Client: My target is a protein from the butterfly Pieris macdunnoughi that contains an inward rectifier potassium channel C-terminal domain. Where does my 73-residue minibinder sit on it?

Target: MFSKYAIINQRDGNLCMMFRVGNTRKSRIIASNINAYLIKYVADGIDLLNYHQIKLDLKVDASDDVLFIFPLTAVHKIDQRSPFFNVSAKDLLKCNVEILVVFEGTIESTGQPVQTKSSYISNEILWGRRYLEPYYYKKSKHGFVIDFSKFDETYRVNTPLCTAKELFTYYKNRSLRRLH

Starting design: SDDDEEDAEEDARIEARLKRIVQGNEKLRKFFEKLKKEHPGMKARKIAEKLMKKFGSRKLQEALDLLFSIFDN

Structure prediction before any mutation:
């Protein structure tokens, strides 16, 4: 399952877009792969409509968990190669954006392939948010328990509202001032 | 009551995505707006059906198939 919202926050000086993926099945899922695509619809004189897919670079936090036991966070770093590099918080609200997210994997118990899709439109991408941790330690079980009721919960964090491009320029100029 | 709230939430999510698809083309957008004005209770899946009957293009079909693949998994 995918989180209800995608989020944007700052991580190590970089704006990042993120979404959460969780396994609600009793069986483990192996050979998992997570992809994200920006979908743009444009007018076309021949077909009335056309669309383009732009693959987003993703990294998955806790990627060493190949068994998909804990919820995963997929992270798109908004750098110079990102289509979001010059998109501010205000621009995002005004943009006609859709992010298609695709999970693929194999059910370990049956060997059957699975594919799940979702998407995030502009008002489903929350700027200046962080996901709540969905697990807690339970002494009676001597381990962590996952609370899926918190899977979609977010809280506000201080995040720059400017573009990643402006942020990159700001930090570069700040480094140059220090050299002088 | 819970099923009705979930159906209304899904319908709103489908409709929001339909609006995105049609916004880029004036003919599609105007027809969508006409349907909403004349039939304010029309479900988003029915609106999509009427868009295909009226304009029936290959790219529109591909876009709608992608949209419903998200909700019909």

Consultant: It lies across several strands, their neighboring loops and a short helical stretch, a surface mixing hydrophobic and acidic side chains. The complexes we discuss are modeled, and every binding outcome is a prediction drawn from them rather than a measurement.

Client: With the starting design as the running best, how does affinity change with glutamine in place of Arg20 and phenylalanine in place of Ile70?

Consultant: Predicted affinity falls sharply. The binder's Arg20, in helix 1, forms a salt bridge with target Glu98 and hydrogen bonds to the target backbone at Ile39 and Asn96. Its Ile70, in helix 4, rests against target Leu100 and Ser118. Glutamine lacks the charge and phenylalanine may be too bulky, but the variant has no reliable modeled position, and neither mutation can be singled out.

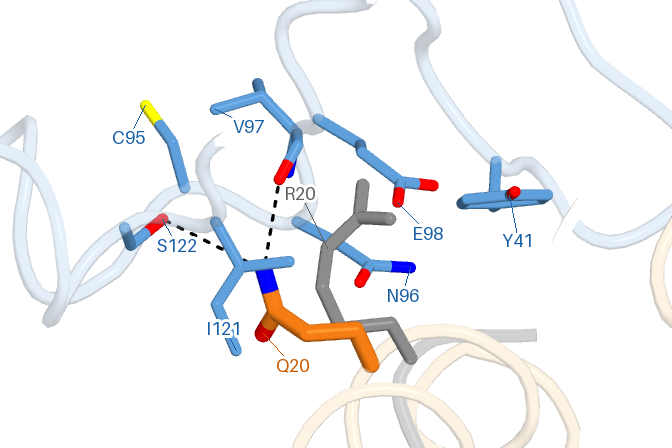
Glutamine in place of Arg20 near target Asn96 and Glu98, with the old side chain gray, the new one orange and target residues blue. These views use one predicted model apiece and draw its polar contacts as dashes; some don't hold up in repeat predictions, and the text doesn't count them.

Client: If we put glutamate in place of Arg17 and tyrosine in place of Arg20, do we lose affinity?

Consultant: Yes, predicted affinity drops steeply. The binder's Arg17, in helix 1, pairs with target Glu98 and Glu124 and hydrogen bonds to target Ser119. Glutamate would probably be repelled by those acids, though the model cannot place this variant with confidence.

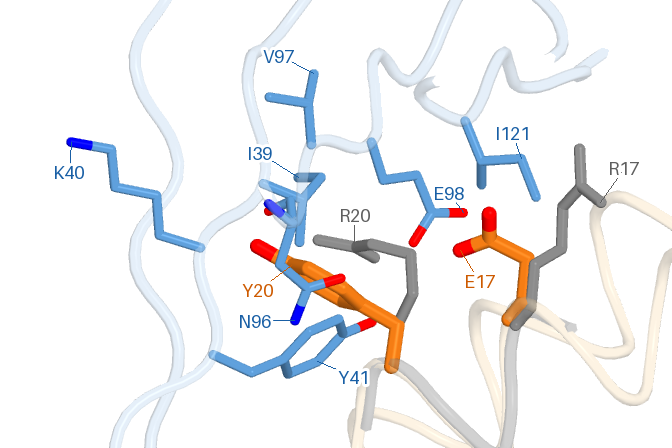
Glutamate in place of Arg17 and tyrosine in place of Arg20, overlaid on the earlier pose near target Tyr41, Glu98 and Ile121.

Client: Would tyrosine in place of Arg20, serine in place of Leu28 and glutamate in place of Asn73 make binding worse or better?

Consultant: Worse, by prediction. Binder Tyr20 lies against target Tyr41 and Asn96 through Glu98, without arginine's salt bridge and hydrogen bonds. Serine in helix 2 gives up a light touch on target Leu48 and Leu49, and the terminal glutamate loses one on target Lys117. Packing gained elsewhere apparently cannot compensate.

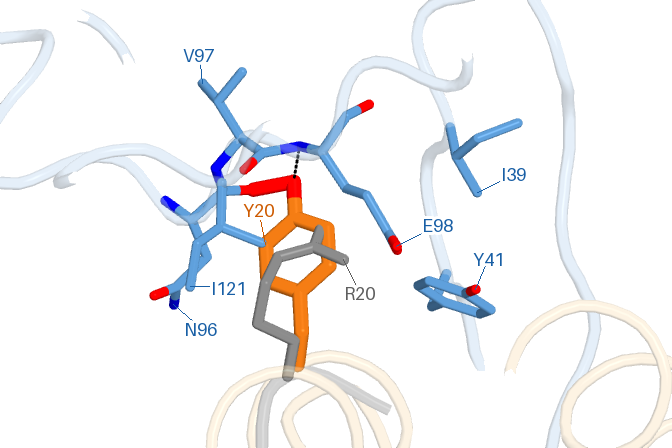
Tyrosine in place of Arg20 near target Tyr41, Asn96 and Glu98.

Client: Describe the effect of glutamine in place of Asn25 and glycine in place of Leu28.

Consultant: Predicted affinity falls. Asn25, in a binder loop, hydrogen bonds to the backbone of target Leu48; the longer glutamine keeps contact but loses that bond. Glycine still grazes the same leucine but may loosen helix 2. The hydrogen bond from binder Glu62 to target Tyr51 also disappears.

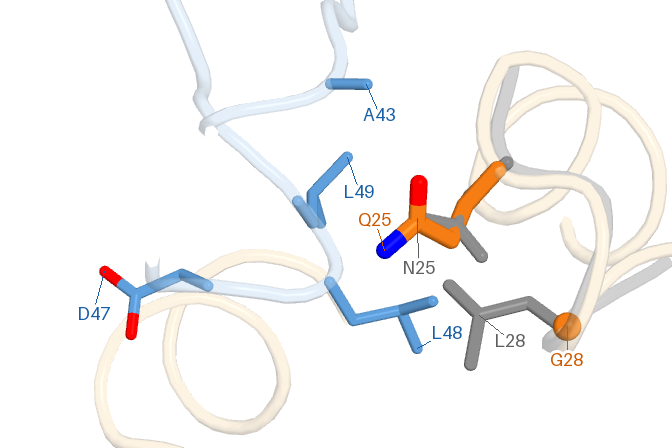
Glutamine in place of Asn25 and glycine in place of Leu28 near target Leu48 and Leu49.

Client: Do we lose affinity with serine in place of Arg13 and proline in place of Ile70?

Consultant: Yes, the predicted loss is large, and no dependable complex emerges. Serine cannot reproduce the salt bridge from binder Arg13, in helix 1, to target Glu124. Proline probably distorts helix 4 where isoleucine meets target Leu100.

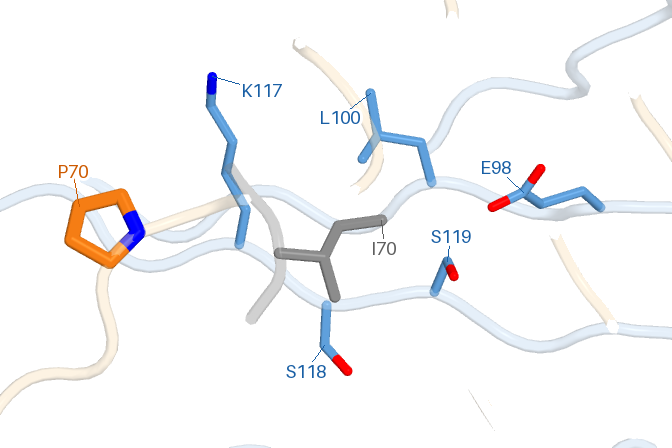
Proline in place of Ile70, overlaid on the earlier pose near target Leu100 and Ser118.

Client: Would leucine in place of Ile21 and leucine in place of Lys59 be worse or better?

Consultant: Far worse, the prediction says. The binder's Ile21, in helix 1, touches target Tyr41, while its Lys59, in helix 4, lies along target Asp47 and Leu49. Altered branching against the ring or lost charge near the aspartate could matter, but the variant's placement is too uncertain to tell.

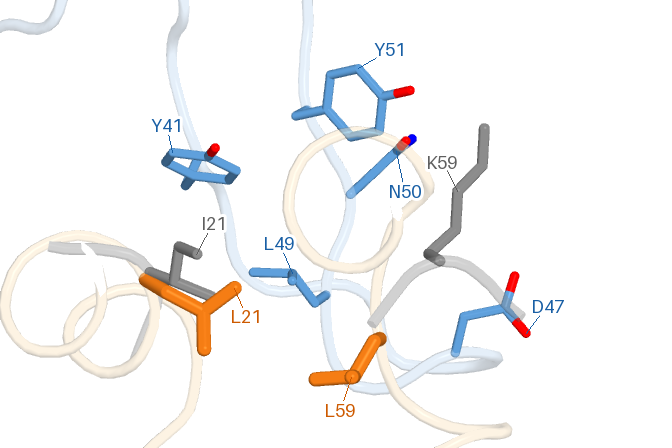
Leucines in place of Ile21 and Lys59, overlaid on the earlier pose near target Tyr41, Asp47 and Leu49.

Client: What happens with histidine in place of Glu9 and arginine in place of Glu62?

Consultant: Predicted affinity falls. Histidine loses helix 1's salt bridge to target Lys4. Arginine, in helix 4, still leans on target Tyr51 but lacks glutamate's hydrogen bond, plausibly because it cannot accept one from the hydroxyl. The binder also loses contacts with target Leu48.

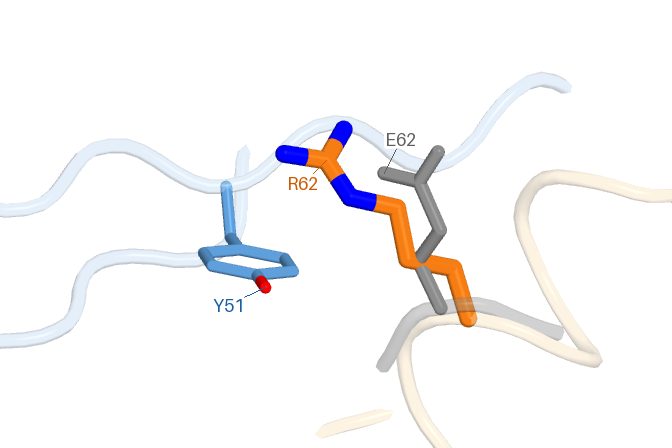
Arginine in place of Glu62 beside target Tyr51.

Client: If we put proline in place of Glu9 and isoleucine in place of Ala63, do we lose affinity?

Consultant: No, predicted affinity is roughly kept. In helix 4, alanine touches target Tyr41, and isoleucine additionally reaches target Leu49 and Tyr51. That hydrophobic contact may offset losing the salt bridge to target Lys4 and binder Glu62's hydrogen bond. The starting design remains the running best.

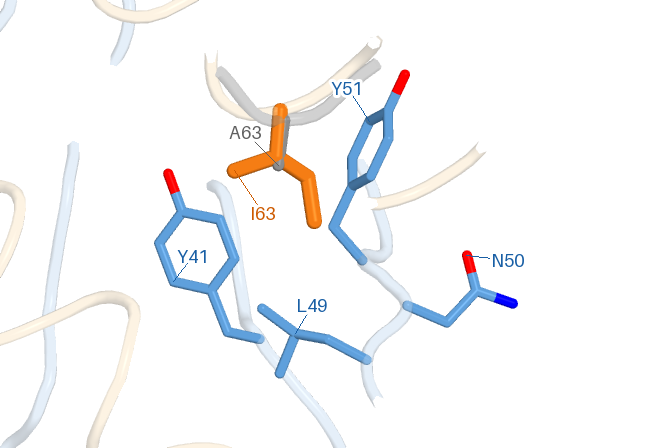
Isoleucine in place of Ala63 near target Tyr41, Leu49 and Tyr51.

Client: Would lysine in place of Arg20 and glutamate in place of Lys59 make binding worse or better?

Consultant: Worse, as modeled. Binder Lys20 hydrogen bonds to target Asn96 but, despite its charge, misses the salt bridge to target Glu98. Binder Glu59 loses contact with target Asp47, perhaps through repulsion, and the binder's Asn25 and Phe55 let go of target Leu48.

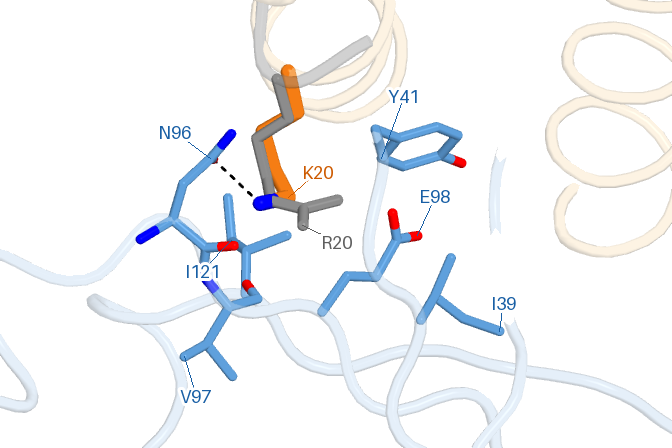
Lysine in place of Arg20 near target Asn96 and Glu98.

Client: Describe the change with lysine in place of Arg17 and tyrosine in place of Ala63.

Consultant: Predicted affinity falls sharply, leaving no trustworthy arrangement. Lysine keeps the charge but may not span target Glu98, Ser119 and Glu124 as arginine's broad tip does. Tyrosine might also crowd target Tyr41, where alanine fits.

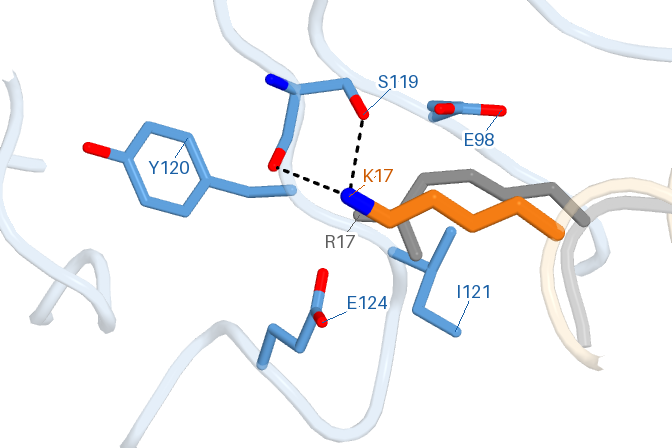
Lysine in place of Arg17 near target Glu98, Ser119 and Glu124.

Client: Do we lose affinity with leucine in place of Arg17, phenylalanine in place of Leu28 and tyrosine in place of Ile70?

Consultant: Yes, a great deal, by prediction. Leucine cannot make arginine's salt bridges, and the new rings may be too large beside target Leu48 and Leu100. Without a credible complex, these explanations stay tentative.

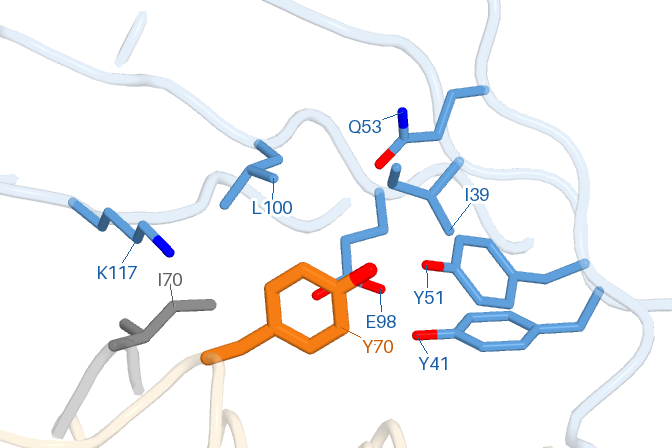
Tyrosine in place of Ile70 near target Tyr41, Tyr51 and Leu100.

Client: Would glutamate in place of Asp7 and valine in place of Gly24 be worse or better?

Consultant: Better, by prediction, so this becomes the running best. Both mutations lie in helix 1. Glycine only brushes target Ala43, whereas valine nestles against target Tyr41, Val42 and Ala43. Binder Leu60 also gains contact with target Leu49. Neither acid at position 7 holds a contact, so valine filling space is the likelier cause, though it is not tested alone.

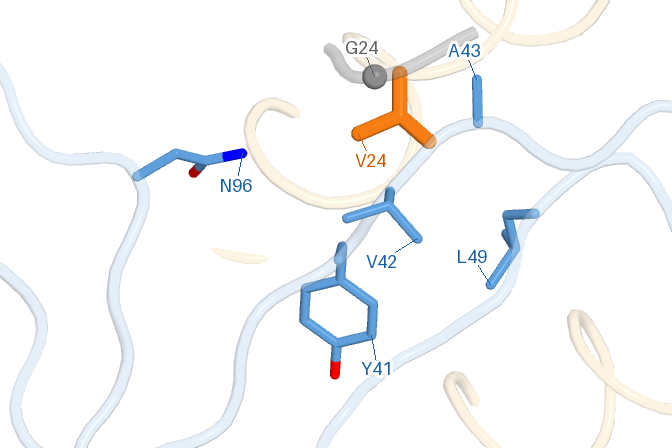
Valine in place of Gly24 near target Tyr41, Val42 and Ala43.

Client: Carrying those forward, describe the effect of tyrosine in place of Arg20, asparagine in place of Gln23 and tyrosine in place of Phe32.

Consultant: Predicted affinity rises, and all three join the running best. In the preceding design, binder Arg20 contacts target Asn96, Val97 and Ile121 but already lacks its salt bridge. Tyrosine keeps that packing, adds target Tyr41 and Glu98, and hydrogen bonds to target Ser122 instead of Asn96 and Val97. Binder Arg17 loses its pairing with target Glu98, while binder positions 23 and 32 make no lasting contact. Tyrosine's earlier setbacks come with different companion mutations and without binder Val24, so its value probably depends on context.

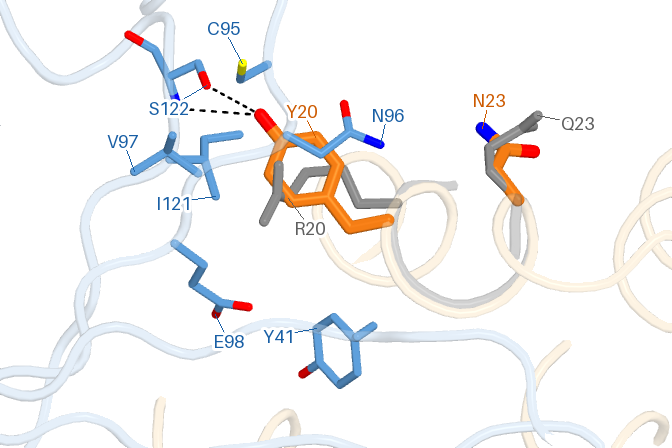
Tyrosine in place of Arg20 and asparagine in place of Gln23 near target Tyr41, Asn96 and Ser122.

Client: From there, do we lose affinity with lysine in place of Leu60 and phenylalanine in place of Leu66?

Consultant: Yes, predicted affinity plunges, and the binder's placement becomes unreliable. In the running best, these helix 4 leucines meet target Leu49 and Ile39, respectively. A charge beside the former or a rigid ring against the latter could spoil the hydrophobic fit.

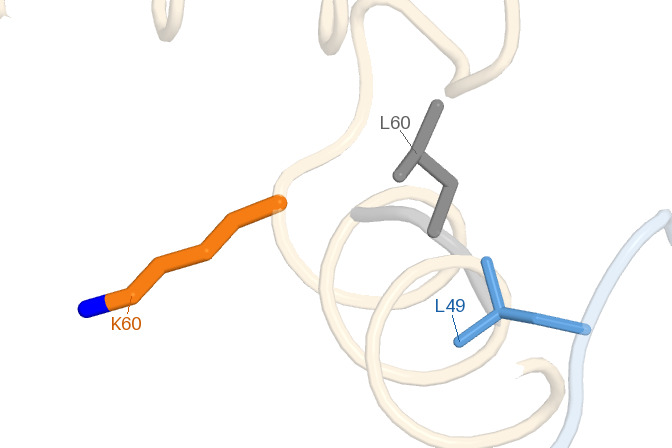
Lysine in place of Leu60, overlaid on the earlier pose beside target Leu49.

Client: Would methionine in place of Ala16 and aspartate in place of Ile70 make binding worse or better?

Consultant: Far worse, as computed. Methionine increases helix 1's contact with target Ile121. Aspartate gains a hydrogen bond to target Ser119 but leaves target Leu100, and binder Tyr20 loses some packing and a hydrogen bond. Putting a charge at a hydrophobic contact probably costs more than the additions return.

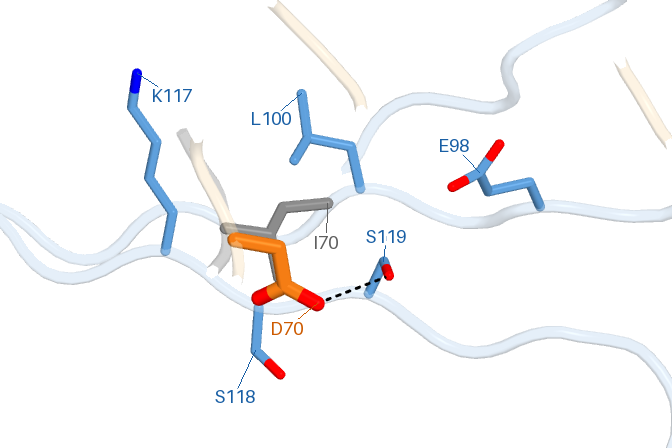
Aspartate in place of Ile70 near target Leu100, Ser118 and Ser119.

Client: What changes with proline in place of Arg58, asparagine in place of Gln61 and asparagine in place of Asp65?

Consultant: Predicted affinity holds about steady, and the running best stays. None of the original helix 4 residues consistently engages the target, and proline merely skims target Asp47. It is probably tolerated because it sits at the helix's start.

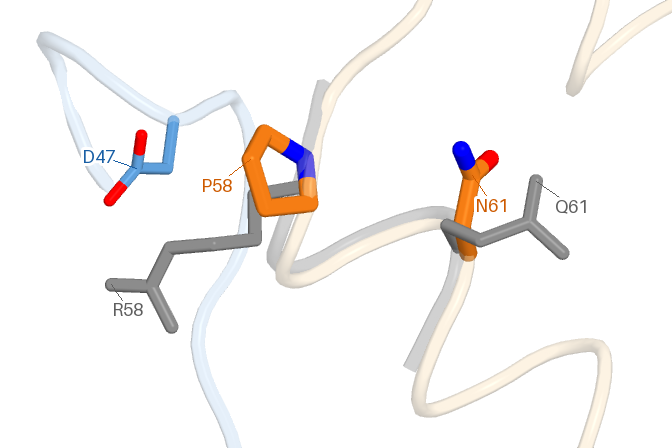
Proline in place of Arg58 and asparagine in place of Gln61 near target Asp47.

Client: Do we lose affinity with methionine in place of Leu66 and phenylalanine in place of Ile70?

Consultant: Yes, the expected loss is large, with no convincing complex. Both replacements remain hydrophobic, which suggests that the target surface around Ile39 and Leu100, where the original residues rest, is selective about shape too.

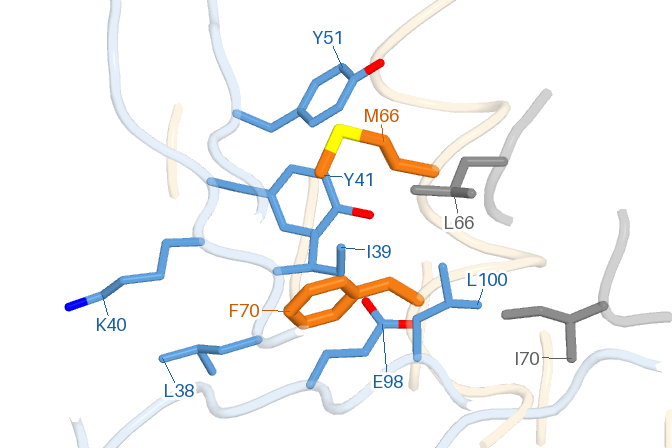
Methionine in place of Leu66 and phenylalanine in place of Ile70, overlaid on the earlier pose near target Ile39 and Leu100.

Client: Would aspartate in place of Glu62 and histidine in place of Ser69 be worse or better?

Consultant: Far worse, by prediction. Aspartate still touches target Tyr51 but seems too short to hydrogen bond. Histidine, also in helix 4, increases contact with target Lys117, while binder Tyr20 slips off target Tyr41 and Glu98. These changes do not fully explain so large a drop.

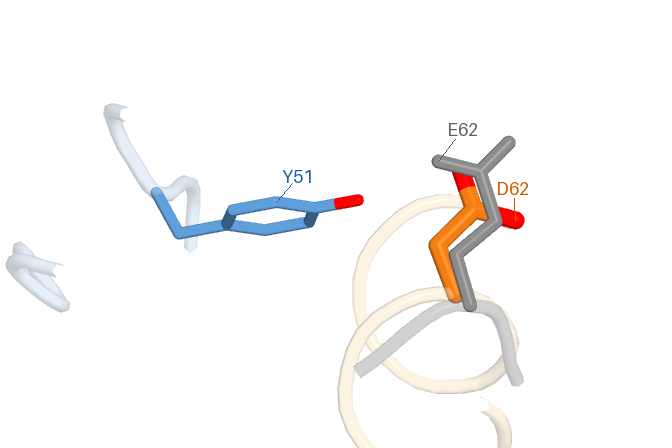
Aspartate in place of Glu62 beside target Tyr51.

Client: Which design is best overall?

Consultant: The one carrying Glu7, Tyr20, Asn23, Val24 and Tyr32. It is predicted to bind far better than the start, with a confidently modeled interface.

Final design: SDDDEEEAEEDARIEARLKYIVNVNEKLRKFYEKLKKEHPGMKARKIAEKLMKKFGSRKLQEALDLLFSIFDN

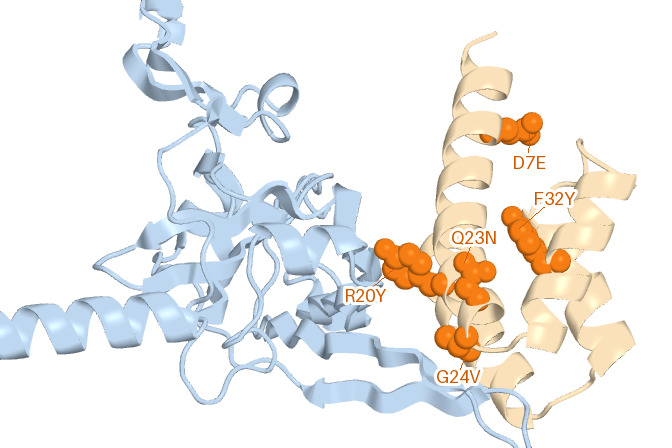
The final complex, with the target pale blue, the binder pale orange and side chains that differ from the start as orange spheres.

Client: What does this target want from a binder?

Consultant: Because the mutations come in groups, individual preferences are inferences. On binder helix 1, the predictions favor arginine at 17 for target Ser119 and Glu124, and Ile21 and Val24 as compact hydrophobic partners for target Tyr41. Alongside that valine, they favor tyrosine at 20, offering a ring for packing and a hydroxyl for target Ser122. In the binder's loop, Asn25 suits the backbone of target Leu48.

On helix 4, they favor keeping Lys59 near target Asp47, Glu62 within reach of target Tyr51, and aliphatic Leu60, Leu66 and Ile70 against the target's Leu49, Ile39 and Leu100. They argue against replacing binder Arg17, shortening Glu62, putting a charge at 60, or placing an aromatic ring, proline or aspartate at 70.